# Ranking nanobody variants against a bdelloid U-box protein

The target is a U-box domain-containing protein from Bdelloidea, possibly just one domain of it: MSSVDIQQYLICPLTLQLFNDPVTAEDGHTYERKAITEWITQHDTSPVTKKFLSINRLTPNCAIKDAVETFERQQAQRNIQSDVSIADANANG

The starting nanobody (VHH): EVQLVESGGGVVQPGRSLRLSCAASGFEIDLYVMHWVRQAPGKGLEWIGNILLIGTTNYNPSLKSLVTISRDDSTNTLYLQMNSLRAEDTAIYYCARGDSGLGYRYLDINYLDSWGKGTLVTVSS

This is the structural model for those sequences.
Amino acid sequence: MSSVDIQQYLICPLTLQLFNDPVTAEDGHTYERKAITEWITQHDTSPVTKKFLSINRLTPNCAIKDAVETFERQQAQRNIQSDVSIADANANG
Amino acid sequence: EVQLVESGGGVVQPGRSLRLSCAASGFEIDLYVMHWVRQAPGKGLEWIGNILLIGTTNYNPSLKSLVTISRDDSTNTLYLQMNSLRAEDTAIYYCARGDSGLGYRYLDINYLDSWGKGTLVTVSS
Repeated sequence: MSSVDIQQYLICPLTLQLFNDPVTAEDGHTYERKAITEWITQHDTSPVTKKFLSINRLTPNCAIKDAVETFERQQAQRNIQSDVSIADANANG
Repeated sequence: EVQLVESGGGVVQPGRSLRLSCAASGFEIDLYVMHWVRQAPGKGLEWIGNILLIGTTNYNPSLKSLVTISRDDSTNTLYLQMNSLRAEDTAIYYCARGDSGLGYRYLDINYLDSWGKGTLVTVSS
């Protein structure tokens, strides 16, 4: 199965993992909630701007969450299309 | 002021291991994505890997089994452990600082805002 390039906005910059609970902080960047929460608890600053960042103003990013879900559906569909069960013993991949 | 000083290079026999150090000053290394890059004689720059703010490491797939990056926040020092060294690993090894905490910034030299002077590693019998 070939590699699938993940668009940058679908992955958390702190973890490089696909978003599960994306939140946008006051610095304008979107992070995985657990990652940015832990970061602010230890450093109280933006990982990007290095300026103060409050844990109290993390806003869910529903658009990115929906985009991740769409990406996951498309990836699942692509895997099914390359499955042996679609083309008998033939593989397309 | 931001400074990065690599050390630990030298002449080493093939098959041996070597640990390089990068002493950072003027900033805290756990607040930036830190990188190791090397340049073999007459070749372009080759990205080795990085370590993210939260401690996760990423490696050039061709080097993944041979290198390990770590850092010690208490001494503000970045490390590169290299194993099973080969003649083709002869290069100047640089540590570099990313321009932000964004871990997905690539090995585009425009995103590495501070570089050390490099330390030469020569692998020869």

Numbering runs sequentially along each chain, without an antibody scheme. All structures here are computational predictions, and the outcomes come from evaluating their interfaces, with nothing measured.

The site combines two largely nonpolar target loop segments, P13 to L16 and P47 to V48, with a helix bearing W39 and H43. Initially, the binder's CDR1 meets target W39, H43 and K50, while CDR2 covers L14 to L16, W39 and P47. CDR3 lies against target Q8, P13 and V48, with backbone hydrogen bonds to P13 and P47.

Each step is compared with the working design, the best variant so far.

## Step 1: G101L

This CDR3 replacement ranks lower than the start. Binder G101 makes a backbone hydrogen bond with target P47, whereas the leucine variant cannot be placed reliably. In this background, that close approach may depend on glycine's small size or flexibility.

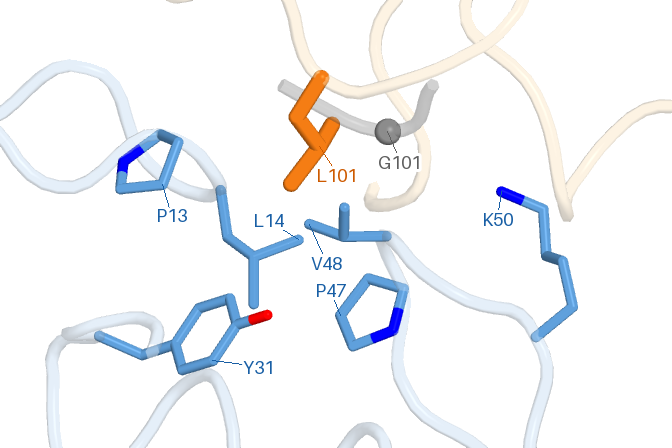
Binder G101L near target P13, P47 and V48, with the old residue gray, the new one orange and the target's residues blue. Each close-up shows one of several predicted models, with close polar atoms joined by dashes; the text follows the consensus of the predictions, so the two can differ.

## Step 2: L52F and G101W

The pair underperforms in silico. Binder L52 in CDR2 originally rests on target T15 and L16, with G101 bonded to target P47. Two aromatic rings may crowd these loops, but the pose is too uncertain to blame either.

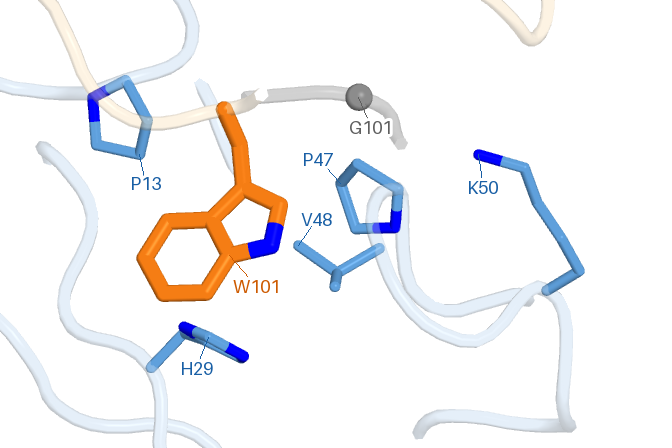
Binder G101W laid onto the earlier pose, near target P13, H29 and P47.

## Step 3: Y104I

Isoleucine at this CDR3 position is disfavored by the calculation. Binder Y104 lies against target Q8 and P13, and its replacement leaves no dependable pose. The broad ring perhaps helps seat the starting loop.

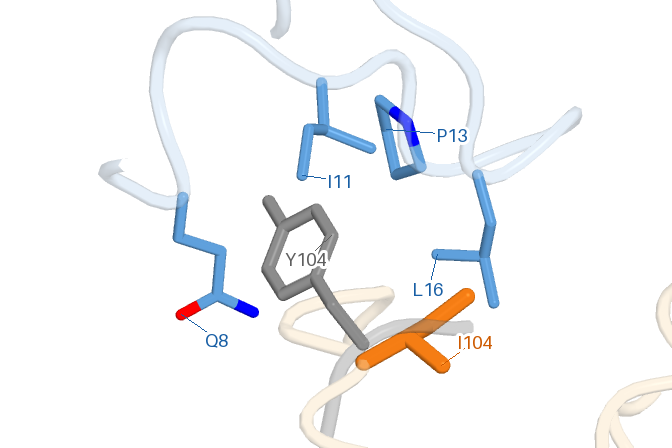
Binder Y104I beside target Q8, I11, P13 and L16.

## Step 4: S100F and G103Y

These CDR3 replacements leave the ranking about level and are not kept. Binder S100 only grazes target V48 and K50, while F100 reaches P13, L14, P47 and V48. Binder position 103 trades its backbone bond to target P13 for contact with Y9. The pose also shifts, and binder L31 loses its backbone bond to target K50, so new packing and lost hydrogen bonds plausibly cancel.

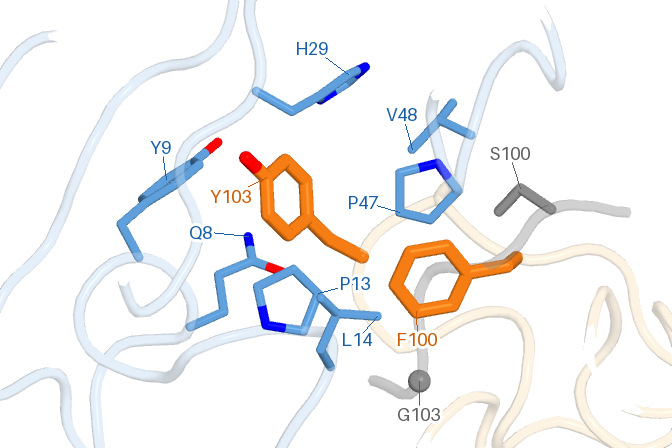
Binder S100F and G103Y with target Y9, P13, L14, P47 and V48.

## Step 5: G101L and G103A

The modelled interface deteriorates. Both binder glycines originally bond to the target backbone, at P47 and P13 respectively, and the variant finds no convincing placement. Glycine permits backbone angles that other residues resist, which may matter in the starting arrangement.

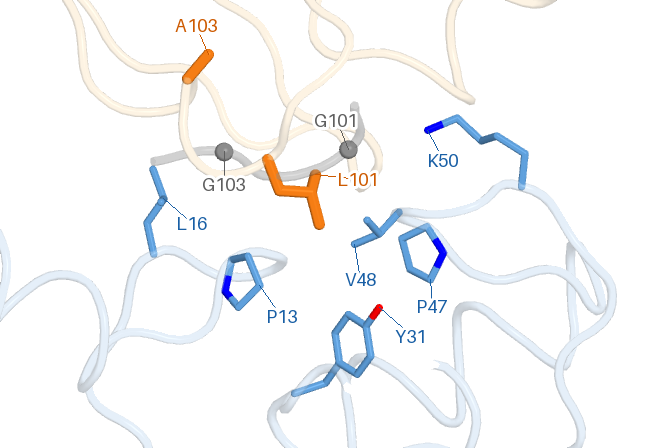
Binder G101L and G103A near target P13, L16, P47 and V48.

## Step 6: G101K and G103N

Polar replacements at these positions also rank lower. The same backbone bonds are at stake, and no trustworthy pose shows what replaces them. Burying a lysine charge against nonpolar loops could add a cost.

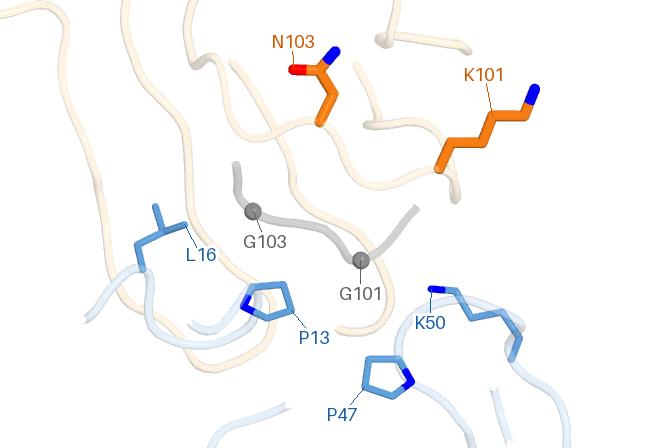
Binder G101K and G103N laid onto the earlier pose, with target P13, L16, P47 and K50.

## Step 7: Y32F and Y104N

Together these are predicted to destabilize the complex. Binder Y32 in CDR1 originally leans on target K50, and Y104 on target Q8 and P13. The new contacts are uncertain. Losing the ring at 104 echoes step 3, although the missing hydroxyl at 32 could contribute.

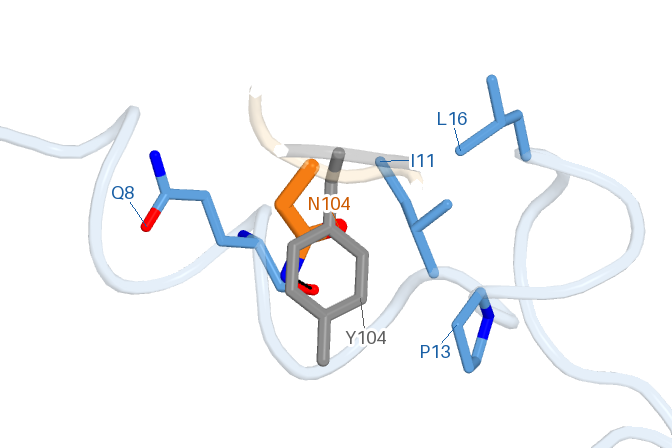
Binder Y104N with target Q8, I11, P13 and L16.

## Step 8: S100W

Tryptophan underperforms in silico, so the start remains the working design. The binder's serine only brushes target V48 and K50, and the variant has no reliable binding geometry. An indole may simply be too large here.

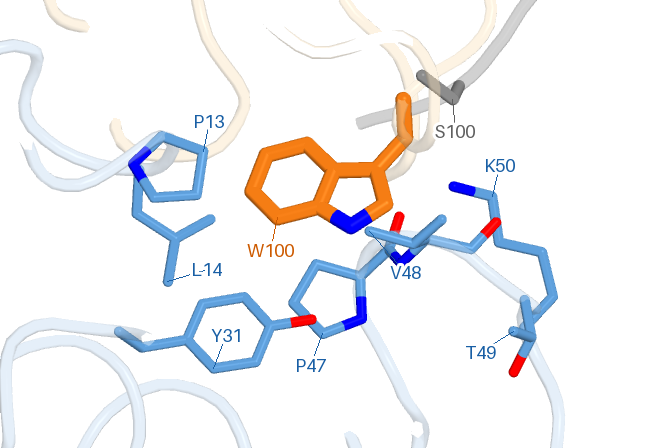
Binder S100W laid onto the earlier pose, near target P13, V48 and K50.

## Step 9: L31Y

The modelled interface improves, and this CDR1 replacement enters the working design. Binder L31 touches target W39 and H43 and makes a backbone bond to K50. Tyrosine keeps the first two contacts, packs against target P47 and K50, and hydrogen-bonds to T45.

An aromatic ring with a polar tip seems well suited to this mixed surface. It apparently outweighs losing the backbone bond, along with the contacts of binder Y32 with target K50 and binder L53 with target P47.

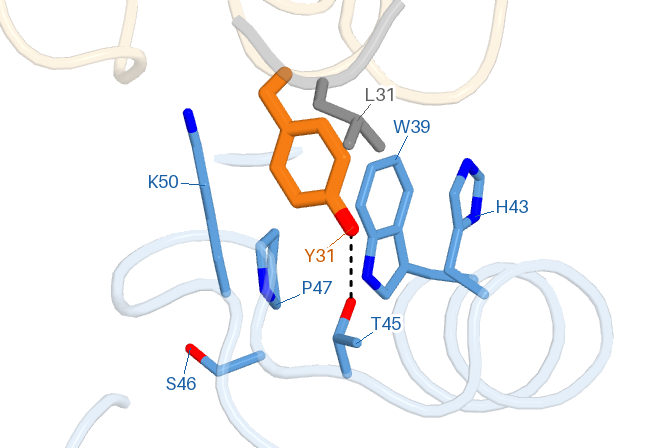
Binder L31Y among target W39, H43, T45, P47 and K50.

## Step 10: G103A and Y104V

The calculation shows no clear preference, and the pair is set aside. Binder G103 now only skims target P13 and L16, and alanine skims just L16. Binder V104 keeps target Q8 but loses P13, while binder L53 regains target P47, possibly compensating.

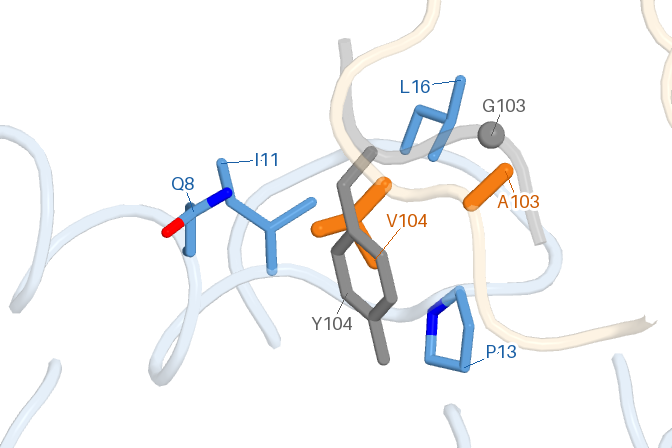
Binder G103A and Y104V near target Q8, I11, P13 and L16.

## Step 11: I54L and G101L

This pair ranks far higher, and both replacements carry forward. In CDR2, binder I54 contacts target L14, T15 and A35, whereas L54 lies along the helix at A35, E38 and W39. Leucine branches farther from the backbone, which may suit that reach.

Binder G101 has no persistent contact by now, and L101 gains target P47 and V48. Unlike in step 1, there is no backbone bond to sacrifice, which may explain why leucine is accommodated. Neither replacement can claim the gain alone.

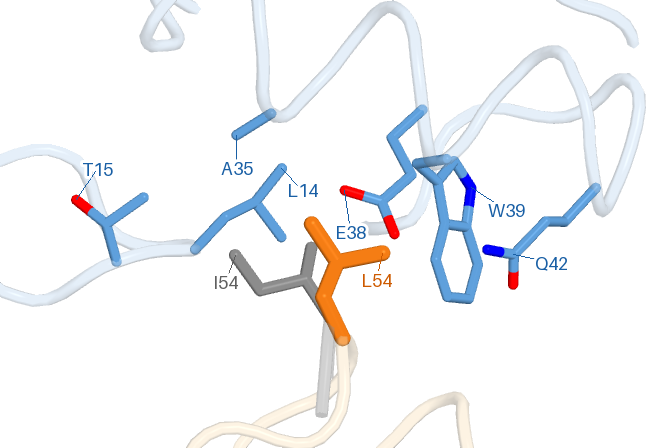
Binder I54L with target L14, T15, A35, E38 and W39.

## Step 12: Y31W and G103S

The calculation disfavors this combination. Binder W31 still packs against target W39 and K50 and gains hydrogen bonds to H43 and K50, but gives up tyrosine's T45 bond and its H43 and P47 packing. Binder position 103 loses only a glancing contact with target Q8. The tryptophan therefore looks the likelier cause, though it is not isolated.

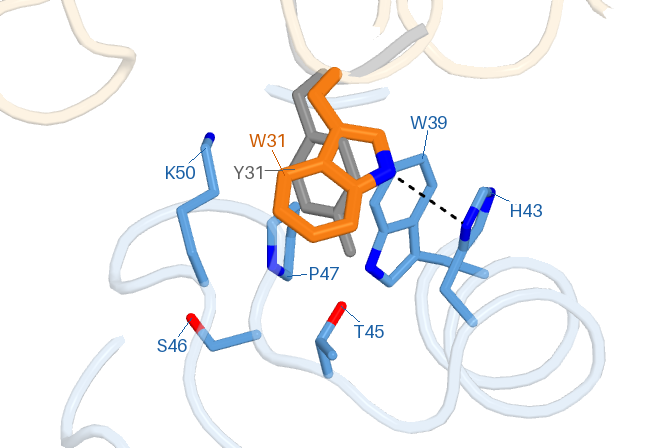
Binder Y31W beside target W39, H43, T45, P47 and K50.

## Step 13: L53G

The modelled interface deteriorates sharply. Binder L53 in CDR2 nestles against target L14 and W39, while glycine scarcely reaches W39. Binder Y104 also loses target I11. Removing the side chain probably leaves a hydrophobic gap and loosens the loop.

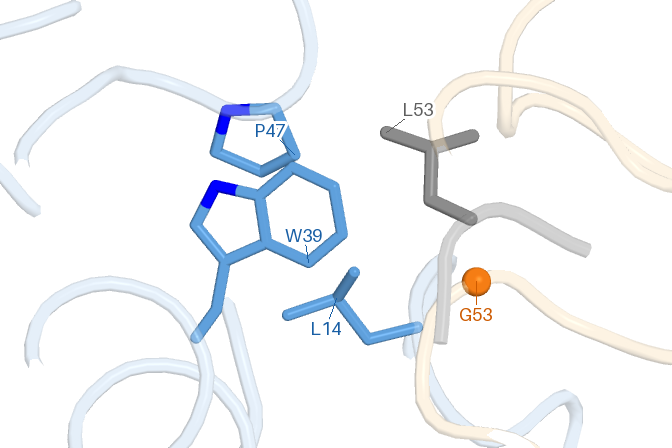
Binder L53G near target L14, W39 and P47.

## Step 14: Y31F

Phenylalanine ranks lower than the working design's tyrosine. It preserves the packing against target W39, H43, P47 and K50 but cannot hydrogen-bond to T45. Since only the hydroxyl is removed, this is good evidence that the bond contributes in the model.

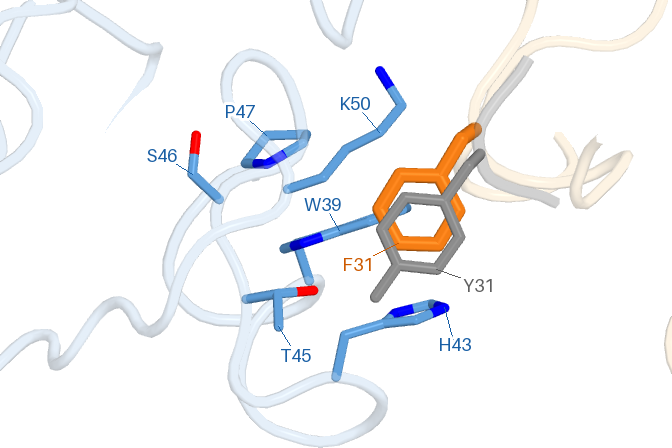
Binder Y31F with target W39, H43, T45, P47 and K50.

## Step 15: L52V and L101E

These replacements are predicted to destabilize the complex greatly. Shortening binder L52 keeps target L16 but loses T15. Binder E101 holds no lasting contact where leucine covered target P47 and V48. Reduced reach and a charge facing nonpolar surface could both be costly.

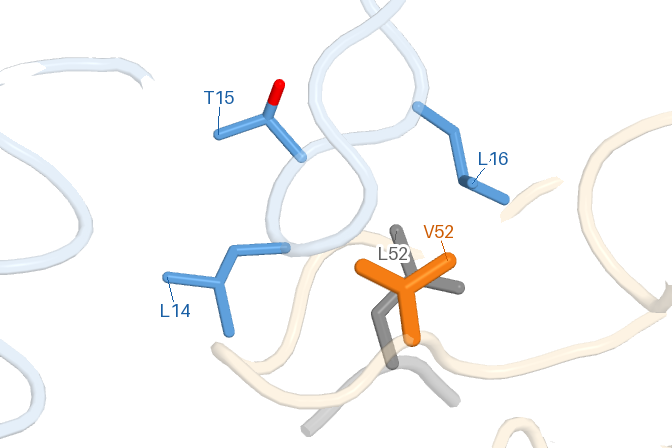
Binder L52V beside target L14, T15 and L16.

## Step 16: S100V and Y106I

This CDR3 pair outperforms the working design in silico and is kept. Binder S100 has no consistent partner, whereas valine sits against target P13 and V48. Binder Y106 packs against target L16 and bonds to the P13 backbone, while isoleucine merely brushes L16. The new nonpolar packing may outweigh those losses, but the two effects are not separated.

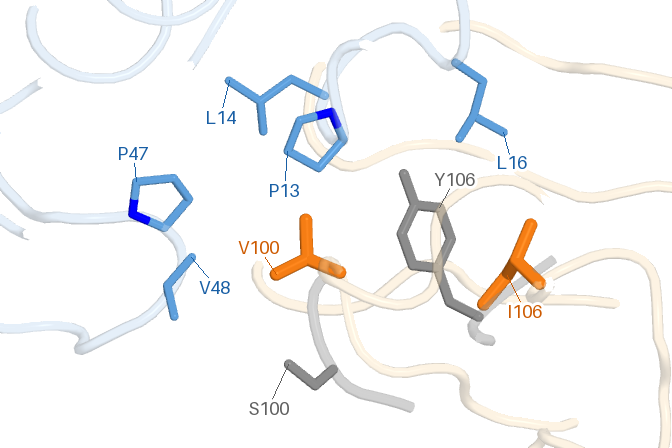
Binder S100V and Y106I, with the old binder laid onto the new pose, near target P13, L16 and V48.

## The final design

The best variant carries L31Y, I54L, S100V, G101L and Y106I, and ranks far higher than the start, with a confidently predicted interface: EVQLVESGGGVVQPGRSLRLSCAASGFEIDYYVMHWVRQAPGKGLEWIGNILLLGTTNYNPSLKSLVTISRDDSTNTLYLQMNSLRAEDTAIYYCARGDVLLGYRILDINYLDSWGKGTLVTVSS

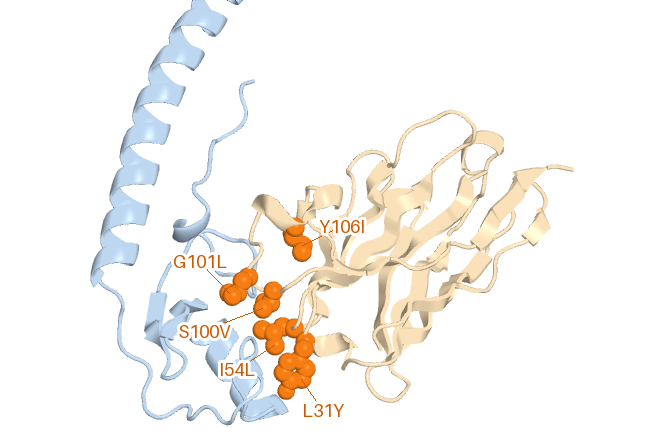
The whole final complex, with the target pale blue, the binder pale orange and side chains differing from the start as orange spheres.

## What this target wants from a binder

In CDR1, the predictions favor tyrosine at 31, with its ring against target W39, H43, P47 and K50 and its hydroxyl bonded to T45. Neighboring binder D30 adds a hydrogen bond to target H43.

In CDR2, they favor leucines: binder L52 on target T15 and L16, L53 on target L14 and W39, and L54 along the helix.

In CDR3, the preferred design places aliphatic side chains at 100 and 101, with valine on target P13 and V48, and leucine now on H29 and V48. Binder L101 and Y104 make backbone hydrogen bonds to target Q8, and Y104 also meets target I11 and bonds to the L16 backbone.

The calculations argue against removing the hydroxyl at binder position 31, stripping the side chain from 53, or putting tryptophan at 100. Shortening 52 and placing a charge at 101 also look unfavorable, though only paired replacements test them. Tolerance at 101 and 104 appears to depend on the surrounding sequence, so judge those positions in the design at hand.